Side-chain recognition in a minibinder for Cupriavidus cellulose synthase

A phenylalanine on a strand of cellulose synthase from Cupriavidus offers a partner two kinds of contact: an aromatic ring to lean against and a backbone open to hydrogen bonding. It belongs to the site addressed here by a helical minibinder of 87 residues. Every structure and every statement about binding below comes from computational prediction, not from measurement.

The target sequence, which may be a single domain of the protein: MNFKLTILAINTRSGRSIKTGRDYTMHEAQCVITAQREGEEQKISVGTVMVADTLKDTPQGDYLPEFGPRVRDGRIEFEVVGLKPLNARTPAQPVPKAA

The starting binder: SLEEIRALEAYADVLRQAISIMRNTDDPEEIVRRIRRAIEDRASEMSEAAYRRLRAYVDVFEADPGTREGILLLFEVNLAYVEVLLQ

Computed backbone of the complex, before any changes:
């Protein structure tokens, strides 16, 4: 399995639930998901995933994610709880366009 | 450390078993039973966070077997993550 999460932006939303009266904070990553199982075609999806509070300041880039559970309103939801950078130690340099 | 490596290895082993069970078993109740057994057999070796994650995934699948492909993907992605940590 090859799996990549490309983070484009992380947007934080805060408010107070009318239903429960509790304050909430949510971090939504705008992302591209690239997944390929061995012997299968690559699949690319664009969407949002929730990220844990500790990851709210993650820069744009490519990552291998770890998912964990989050309980909200008595339901189990899944969020990103770990990110391993695929190229974090080497700054991206412009790649010349092919002629 | 050696203790962290052993805990990650136990977690990876349970993830591999869970993936194999879900790929090779049709009955949702049997899937749940076998994966829970694999989790509990290695529970004392894993971190608490890994144990809680595995339990939560199985709970979601038990409540809604229609989540089978999503839960399988989560196991596969988390295994890939752990394998990178073990390099």
């Amino acid at each position: 399995m090859n799996f990549k999460l490309t983070i484009l932006a992380i947007n934080t939303r805060s408010g107070r639930s009318i239903k429960t009266g509790r304050d909430y904070t949510m971090h939504e990553a705008q992302c591209v998901i690239t997944a390929q199982r061995e012997g299968e075609e690559q699949k690319i999806s664009v969407g949002t995933v929730m990220v844990a509070d500790t990851l709210k300041d993650t820069p744009q880039g490519d990552y291998l994610p770890e998912f964990g559970p989050r309980v909200r309103d008595g339901r189990i939801e899944f969020e990103v709880v770990g990110l391993k950078p695929l190229n974090a130690r080497t700054p991206a340099q412009p790649v010349p366009k092919a002629a | 450390s050696l203790e962290e490596i052993r805990a990650l290895e136990a977690y990876a082993d349970v993830l591999r078993q869970a993936i194999s069970i879900m790929r090779n078993t049709d009955d949702p109740e049997e899937i749940v039973r076998r994966i829970r057994r694999a989790i509990e057999d290695r529970a004392s070796e894993m971190s608490e966070a890994a144990y809680r994650r595995l339990r939560a995934y199985v709970d979601v699948f038990e409540a809604d077997p229609g989540t089978r492909e999503g839960i399988l993907l989560l196991f596969e992605v988390n295994l890939a993550y752990v394998e990178v940590l073990l390099q």

The binder meets the target mainly through helices 3 and 4. Helix 3 lies against target G68, P69, I76 and F78, while helix 4 covers F3, the stretch from L64 to the phenylalanine F67, and G82 to K84. Target E66 and R37 each form a salt bridge with the binder. Each round makes one replacement in the baseline, the best design so far, and is judged against it.

Round 1 makes the replacement Y81W in helix 4, where the tyrosine rests against target L64, P65, E66, G82 and L83. The change is predicted to weaken binding and is set aside. Tryptophan keeps all these neighbours, reaches target K84 and forms a hydrogen bond to E66, so the contacts do not explain the loss. The larger ring may simply fit less comfortably.

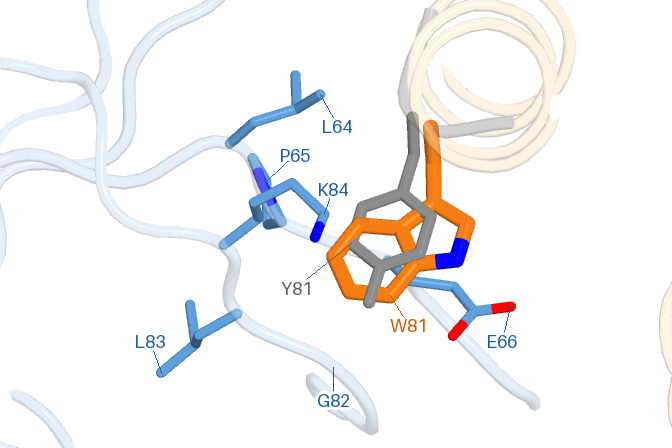
Y81W is shown with the old side chain in gray, the new one in orange, and target L64, P65, E66, G82, L83 and K84 in blue. The close-ups each come from a single predicted structure, whose polar contacts are dashed; the text counts only contacts that most of the models share.

In round 2, V77G removes a helix 4 side chain that nestles among target F3, P65 and F67. Binding is predicted to weaken greatly, and the baseline stands. The variant has no reliable placement on the target. Glycine probably leaves a gap in this hydrophobic cluster, and its flexibility may also loosen the helix.

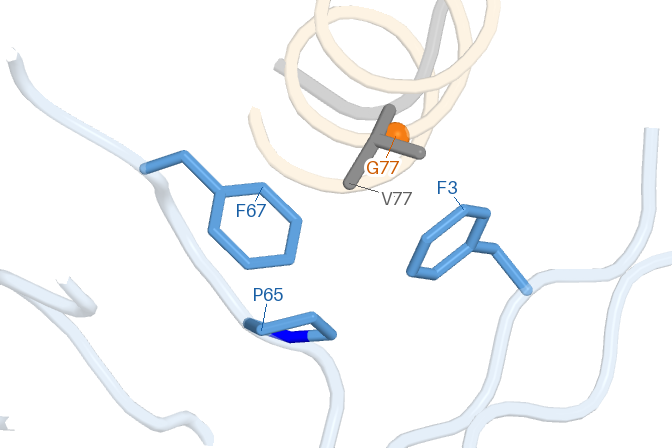
V77G is shown with target F3, P65 and F67.

Round 3 tries E76K on helix 4, where the glutamate touches target M1 and forms a salt bridge with R37, both in loops. The prediction is a large weakening of binding, so the glutamate stays. No trustworthy bound arrangement emerges, but a likely cause is that lysine turns attraction to the arginine into repulsion.

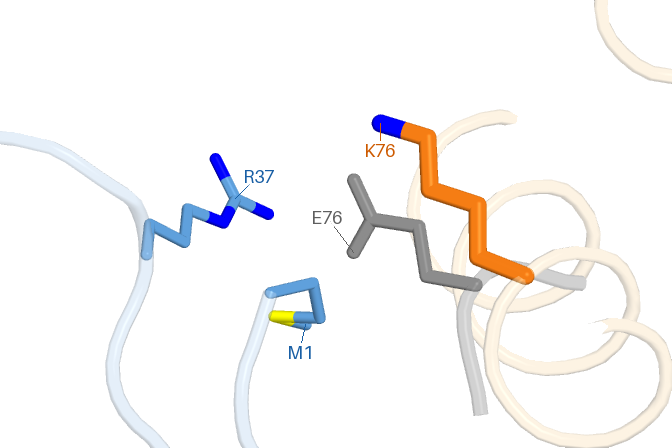
E76K appears beside target M1 and R37.

Round 4 brings Y81L, exchanging the ring that spans target L64 to E66, G82 and L83 for a branched aliphatic group. Leucine is predicted to weaken binding and is not kept. It touches only target E66 and K84. Elsewhere, binder Y11 gains a hydrogen bond to target E66, while binder V60 and E76 lose touch with target F78 and M1, respectively. Leucine seems too short to cover the tyrosine's patch.

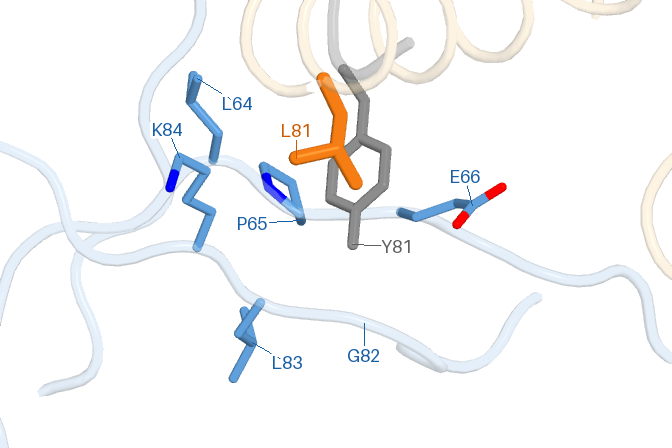
Y81L is drawn among target L64, P65, E66, G82, L83 and K84.

In round 5 the replacement is N78H, at a helix 4 asparagine that hydrogen-bonds to the backbone of target F67. It is predicted to weaken binding sharply, leaving the baseline as it is. The complex is too uncertain for new contacts to be read. A bond to a strand's backbone demands a precise distance and angle, which the bulkier imidazole may be unable to meet.

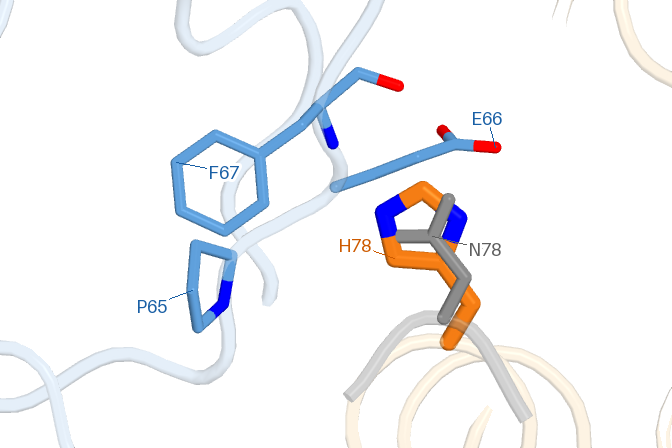
N78H is shown next to target P65, E66 and F67.

Round 6 tests Y81V, putting valine where the binder's tyrosine meets target L64 to E66, G82 and L83. Binding is predicted to weaken greatly, and tyrosine is retained. Unlike the tryptophan and leucine variants, this one cannot be placed with confidence. Valine has even less reach than leucine and is less at home in a helix, which may account for the larger loss.

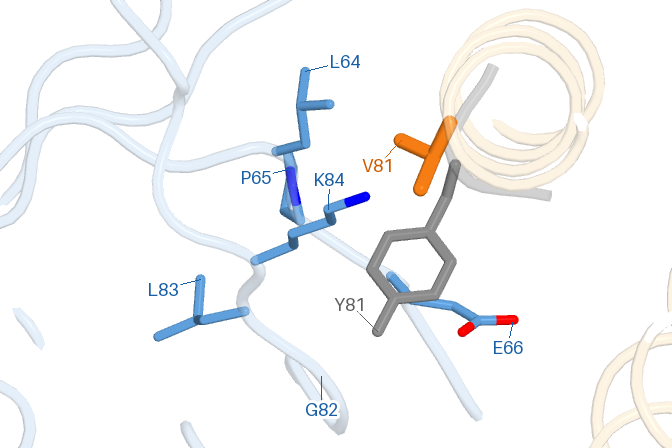
Y81V appears with target L64, P65, E66, G82, L83 and K84.

Round 7 moves to helix 3 with Y57F. The tyrosine here lies against target F78 and hydrogen-bonds to the backbone of target F67. Removing its hydroxyl is predicted to strengthen binding greatly, and the variant becomes the baseline. Phenylalanine keeps the contact with F78 and gives up the hydrogen bond, so the contacts alone do not explain the gain. One possibility is that stripping water from the hydroxyl costs more than its bond repays, especially as binder N78 already engages the backbone of the same target residue.

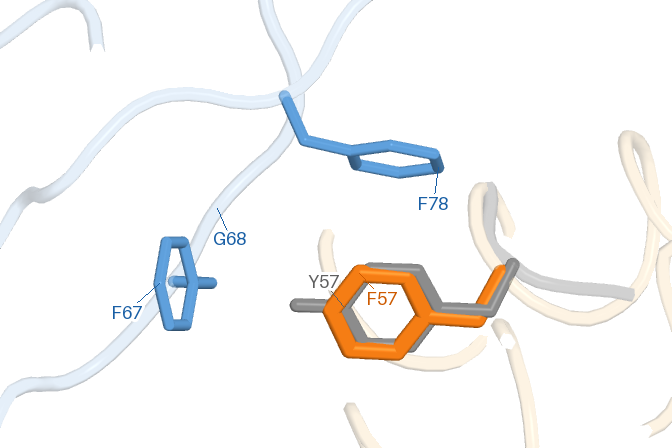
Y57F is shown with target F67, G68 and F78.

Round 8 applies E76K to the new baseline, in which the glutamate still touches target M1 and pairs with R37. The replacement is again predicted to weaken binding severely and is dropped. This time the contacts can be read: the salt bridge is gone, and lysine only grazes M1. Binder Y11 gains a hydrogen bond to target E66 and binder R53 reaches target V81, but these apparently cannot make up for the reversed charge.

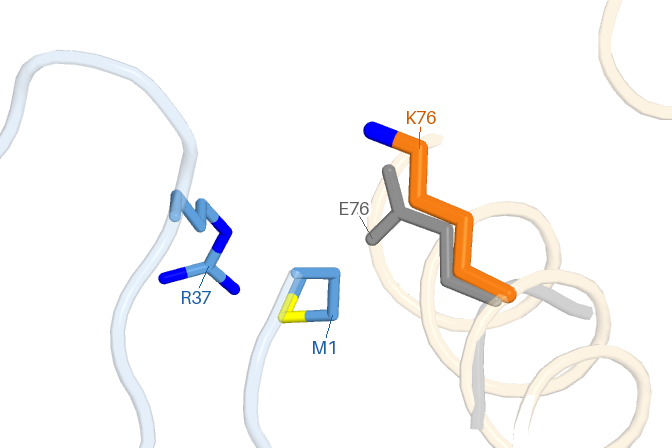
E76K is drawn with target M1 and R37.

In round 9, N78M replaces the binder asparagine, which now touches target E66 as well as bonding to the F67 backbone. A large weakening of binding is predicted, so asparagine remains. No dependable complex is obtained. Methionine cannot reproduce the amide's hydrogen bonding, and together with the histidine result this suggests a need for a compact polar group of particular geometry.

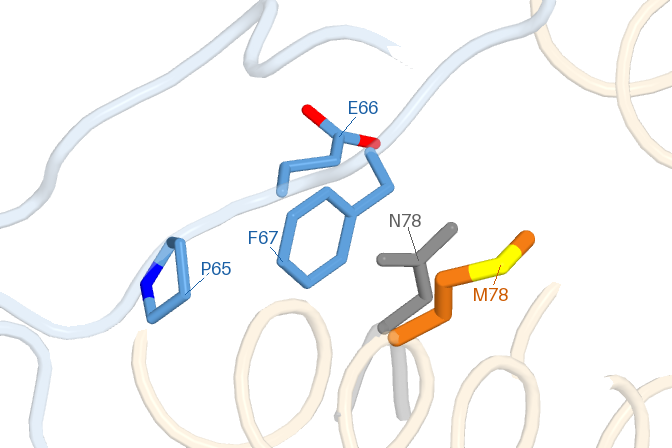
N78M appears alongside target P65, E66 and F67.

Round 10 introduces A80L at a helix 4 alanine in contact with target L64. Leucine is predicted to strengthen binding and joins Y57F in the baseline. It keeps L64 and extends to target M1, although a salt bridge between binder E69 and target R37 is lost. The benefit probably comes from burying more nonpolar surface with a residue well suited to a helix.

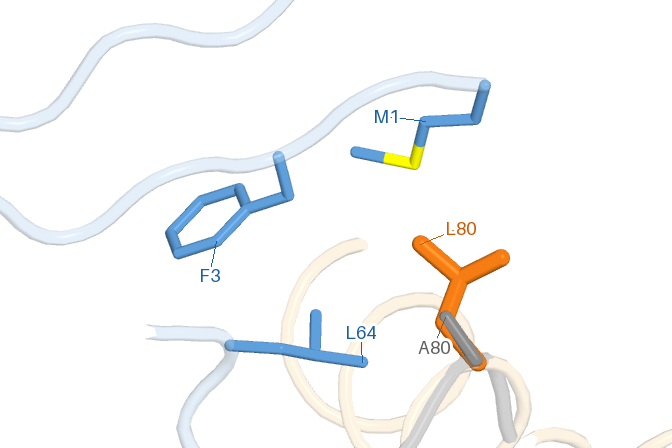
A80L is shown with target M1, F3 and L64.

Round 11 makes the replacement Y81M, at a tyrosine now touching target L64 to E66 and G82 to K84. Binding is predicted to weaken, and the baseline holds. Methionine retains all these neighbours except G82. Binder Y11 bonds to target E66 and binder F57 gains target F67 and P69, while binder R53, V60 and L73 part from target P69, F78 and F3, respectively. A flexible chain may be a poor substitute for a flat, rigid ring even when its reach is similar.

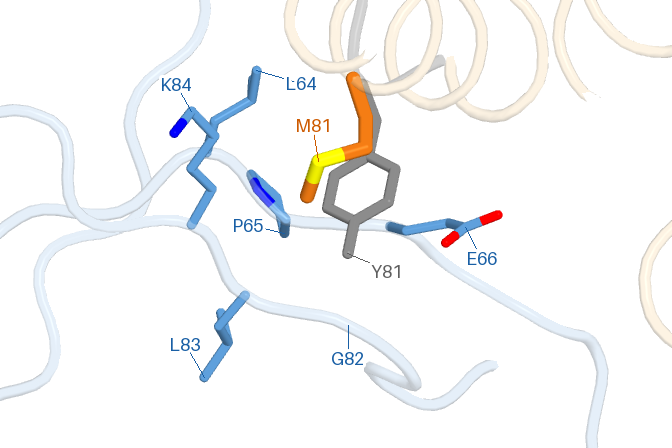
Y81M is drawn against target L64, P65, E66, G82, L83 and K84.

In round 12, A56G removes a helix 3 methyl group that sits against target P69. Predicted binding is about the same, and the alanine is kept. Glycine makes only glancing contact with the proline, and binder L73 loses target F3. Meanwhile binder Y11 bonds to target E66, and binder R53 settles against target E66 and V81. Either the methyl contributes little or these shifts offset its loss.

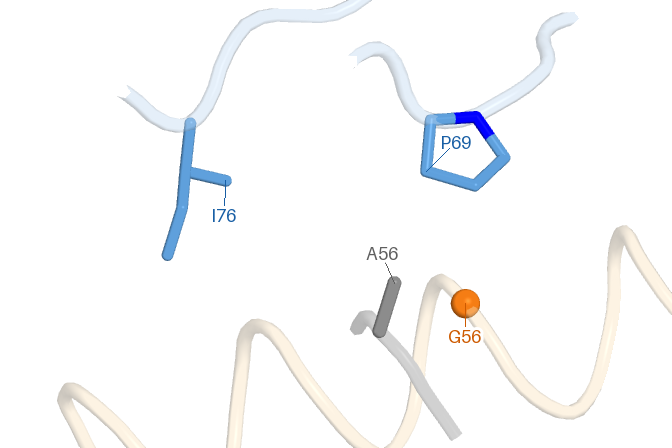
A56G appears with target P69 and I76.

Round 13 tries L73Q on helix 4, where the leucine touches target M1 and F3. Glutamine is predicted to weaken binding greatly and is not adopted. It holds M1 but loses F3, and binder I71 and L80 lose target F78 and M1, respectively, although binder R53 gains target V81. A polar amide probably suits this oily patch poorly and unsettles the packing nearby.

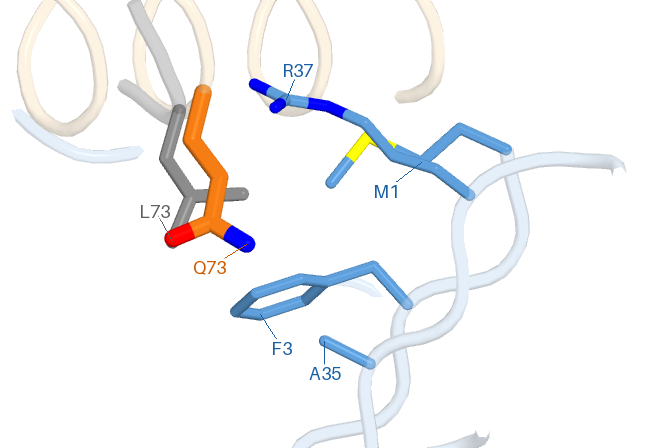
L73Q is shown among target M1, F3, A35 and R37.

Round 14 tests F57W, enlarging the helix 3 ring that rests on target F78. The replacement is predicted to weaken binding, so phenylalanine stays. Tryptophan adds target G68 and P69, and binder Y11 and R53 gain contacts with target E66 and V81, respectively. However, binder V60 and I71 both come away from target F78, and binder L73 from target F3. The indole may make room for itself at its neighbours' expense.

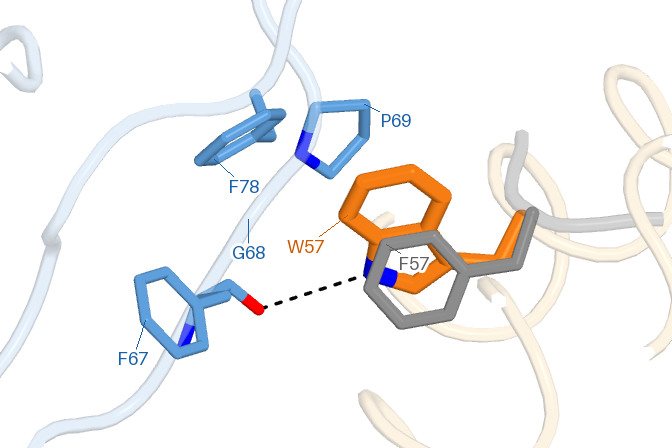
F57W is drawn with target F67, G68, P69 and F78.

In round 15, Y11E alters a helix 1 tyrosine that only brushes target E66 in the baseline. Binding is predicted to remain essentially unchanged, and the replacement is not carried forward. The new glutamate lies near the negative charge of E66 without evident penalty, perhaps because it can shift or be screened by water at the margin of the interface.

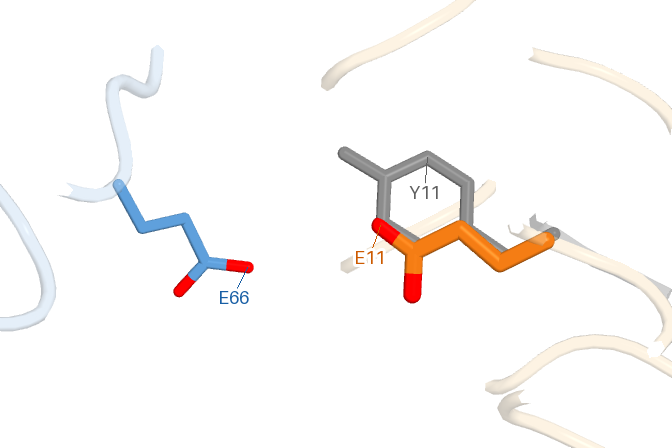
Y11E appears near target E66.

Round 16 makes the replacement G70I in helix 4, where glycine has no consistent contact with the target. Binding is predicted to strengthen, and the isoleucine enters the baseline. It lies against target F78. Binder Y11 also bonds to target E66, binder R53 trades target P69 for V81, and binder F57 gains target F67, while binder L73 and E76 lose target F3 and M1, respectively. Fuller burial of F78 is a plausible cause, and replacing glycine may also steady the helix.

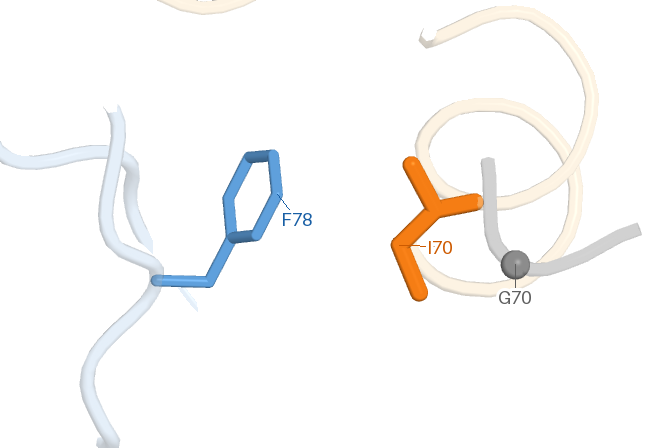
G70I is shown with target F78.

Round 17 tries V77I, adding a carbon to the binder valine set among target F3, P65 and F67. Little or no change in binding is predicted, so valine is retained. Isoleucine touches the same residues. Taken with the glycine result, this suggests that the space needs a hydrophobic occupant and that valine is already large enough.

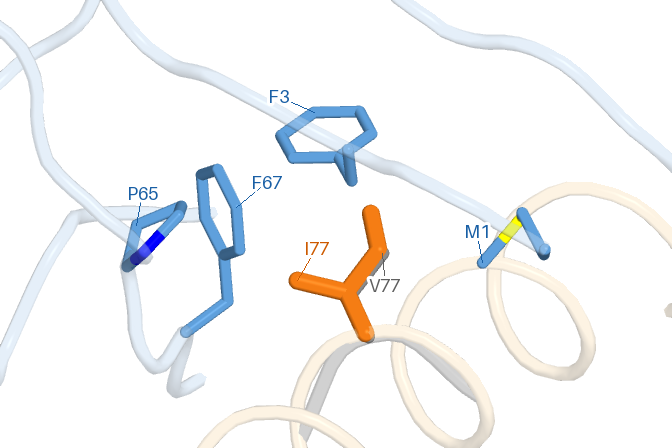
V77I is drawn with target M1, F3, P65 and F67.

The best design of the series carries Y57F, G70I and A80L. It has a confidently modelled interface and is predicted to bind much more strongly than the starting binder.

Its sequence: SLEEIRALEAYADVLRQAISIMRNTDDPEEIVRRIRRAIEDRASEMSEAAYRRLRAFVDVFEADPGTREIILLLFEVNLLYVEVLLQ

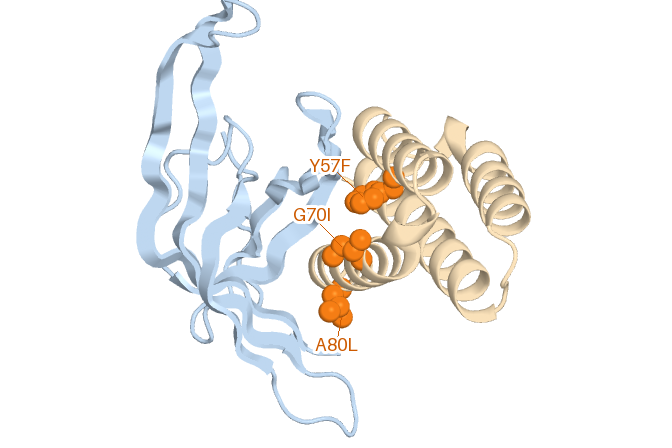
The whole final complex is shown with the target in pale blue, the binder in pale orange and the side chains that differ from the start, F57, I70 and L80, as orange spheres.

Against this target, the predictions favor a closely fitted hydrophobic face on helices 3 and 4. Target F78 is best served by phenylalanine at binder position 57, supported by I70, I71 and L74. Leucines at binder positions 73 and 80 cover target M1, and valine or isoleucine at 77 fills the space among target F3, P65 and F67. At binder position 81, tyrosine is preferred to the larger ring and to every aliphatic chain tried. The predictions also favor two polar anchors, binder N78 on the backbone of target F67 and binder E76 opposite target R37, while positions 11 and 56 tolerate the replacements tested. They argue against a positive charge at binder position 76, histidine or methionine at 78, glycine at 77, a polar amide at 73, and either a hydroxyl or a larger ring at 57.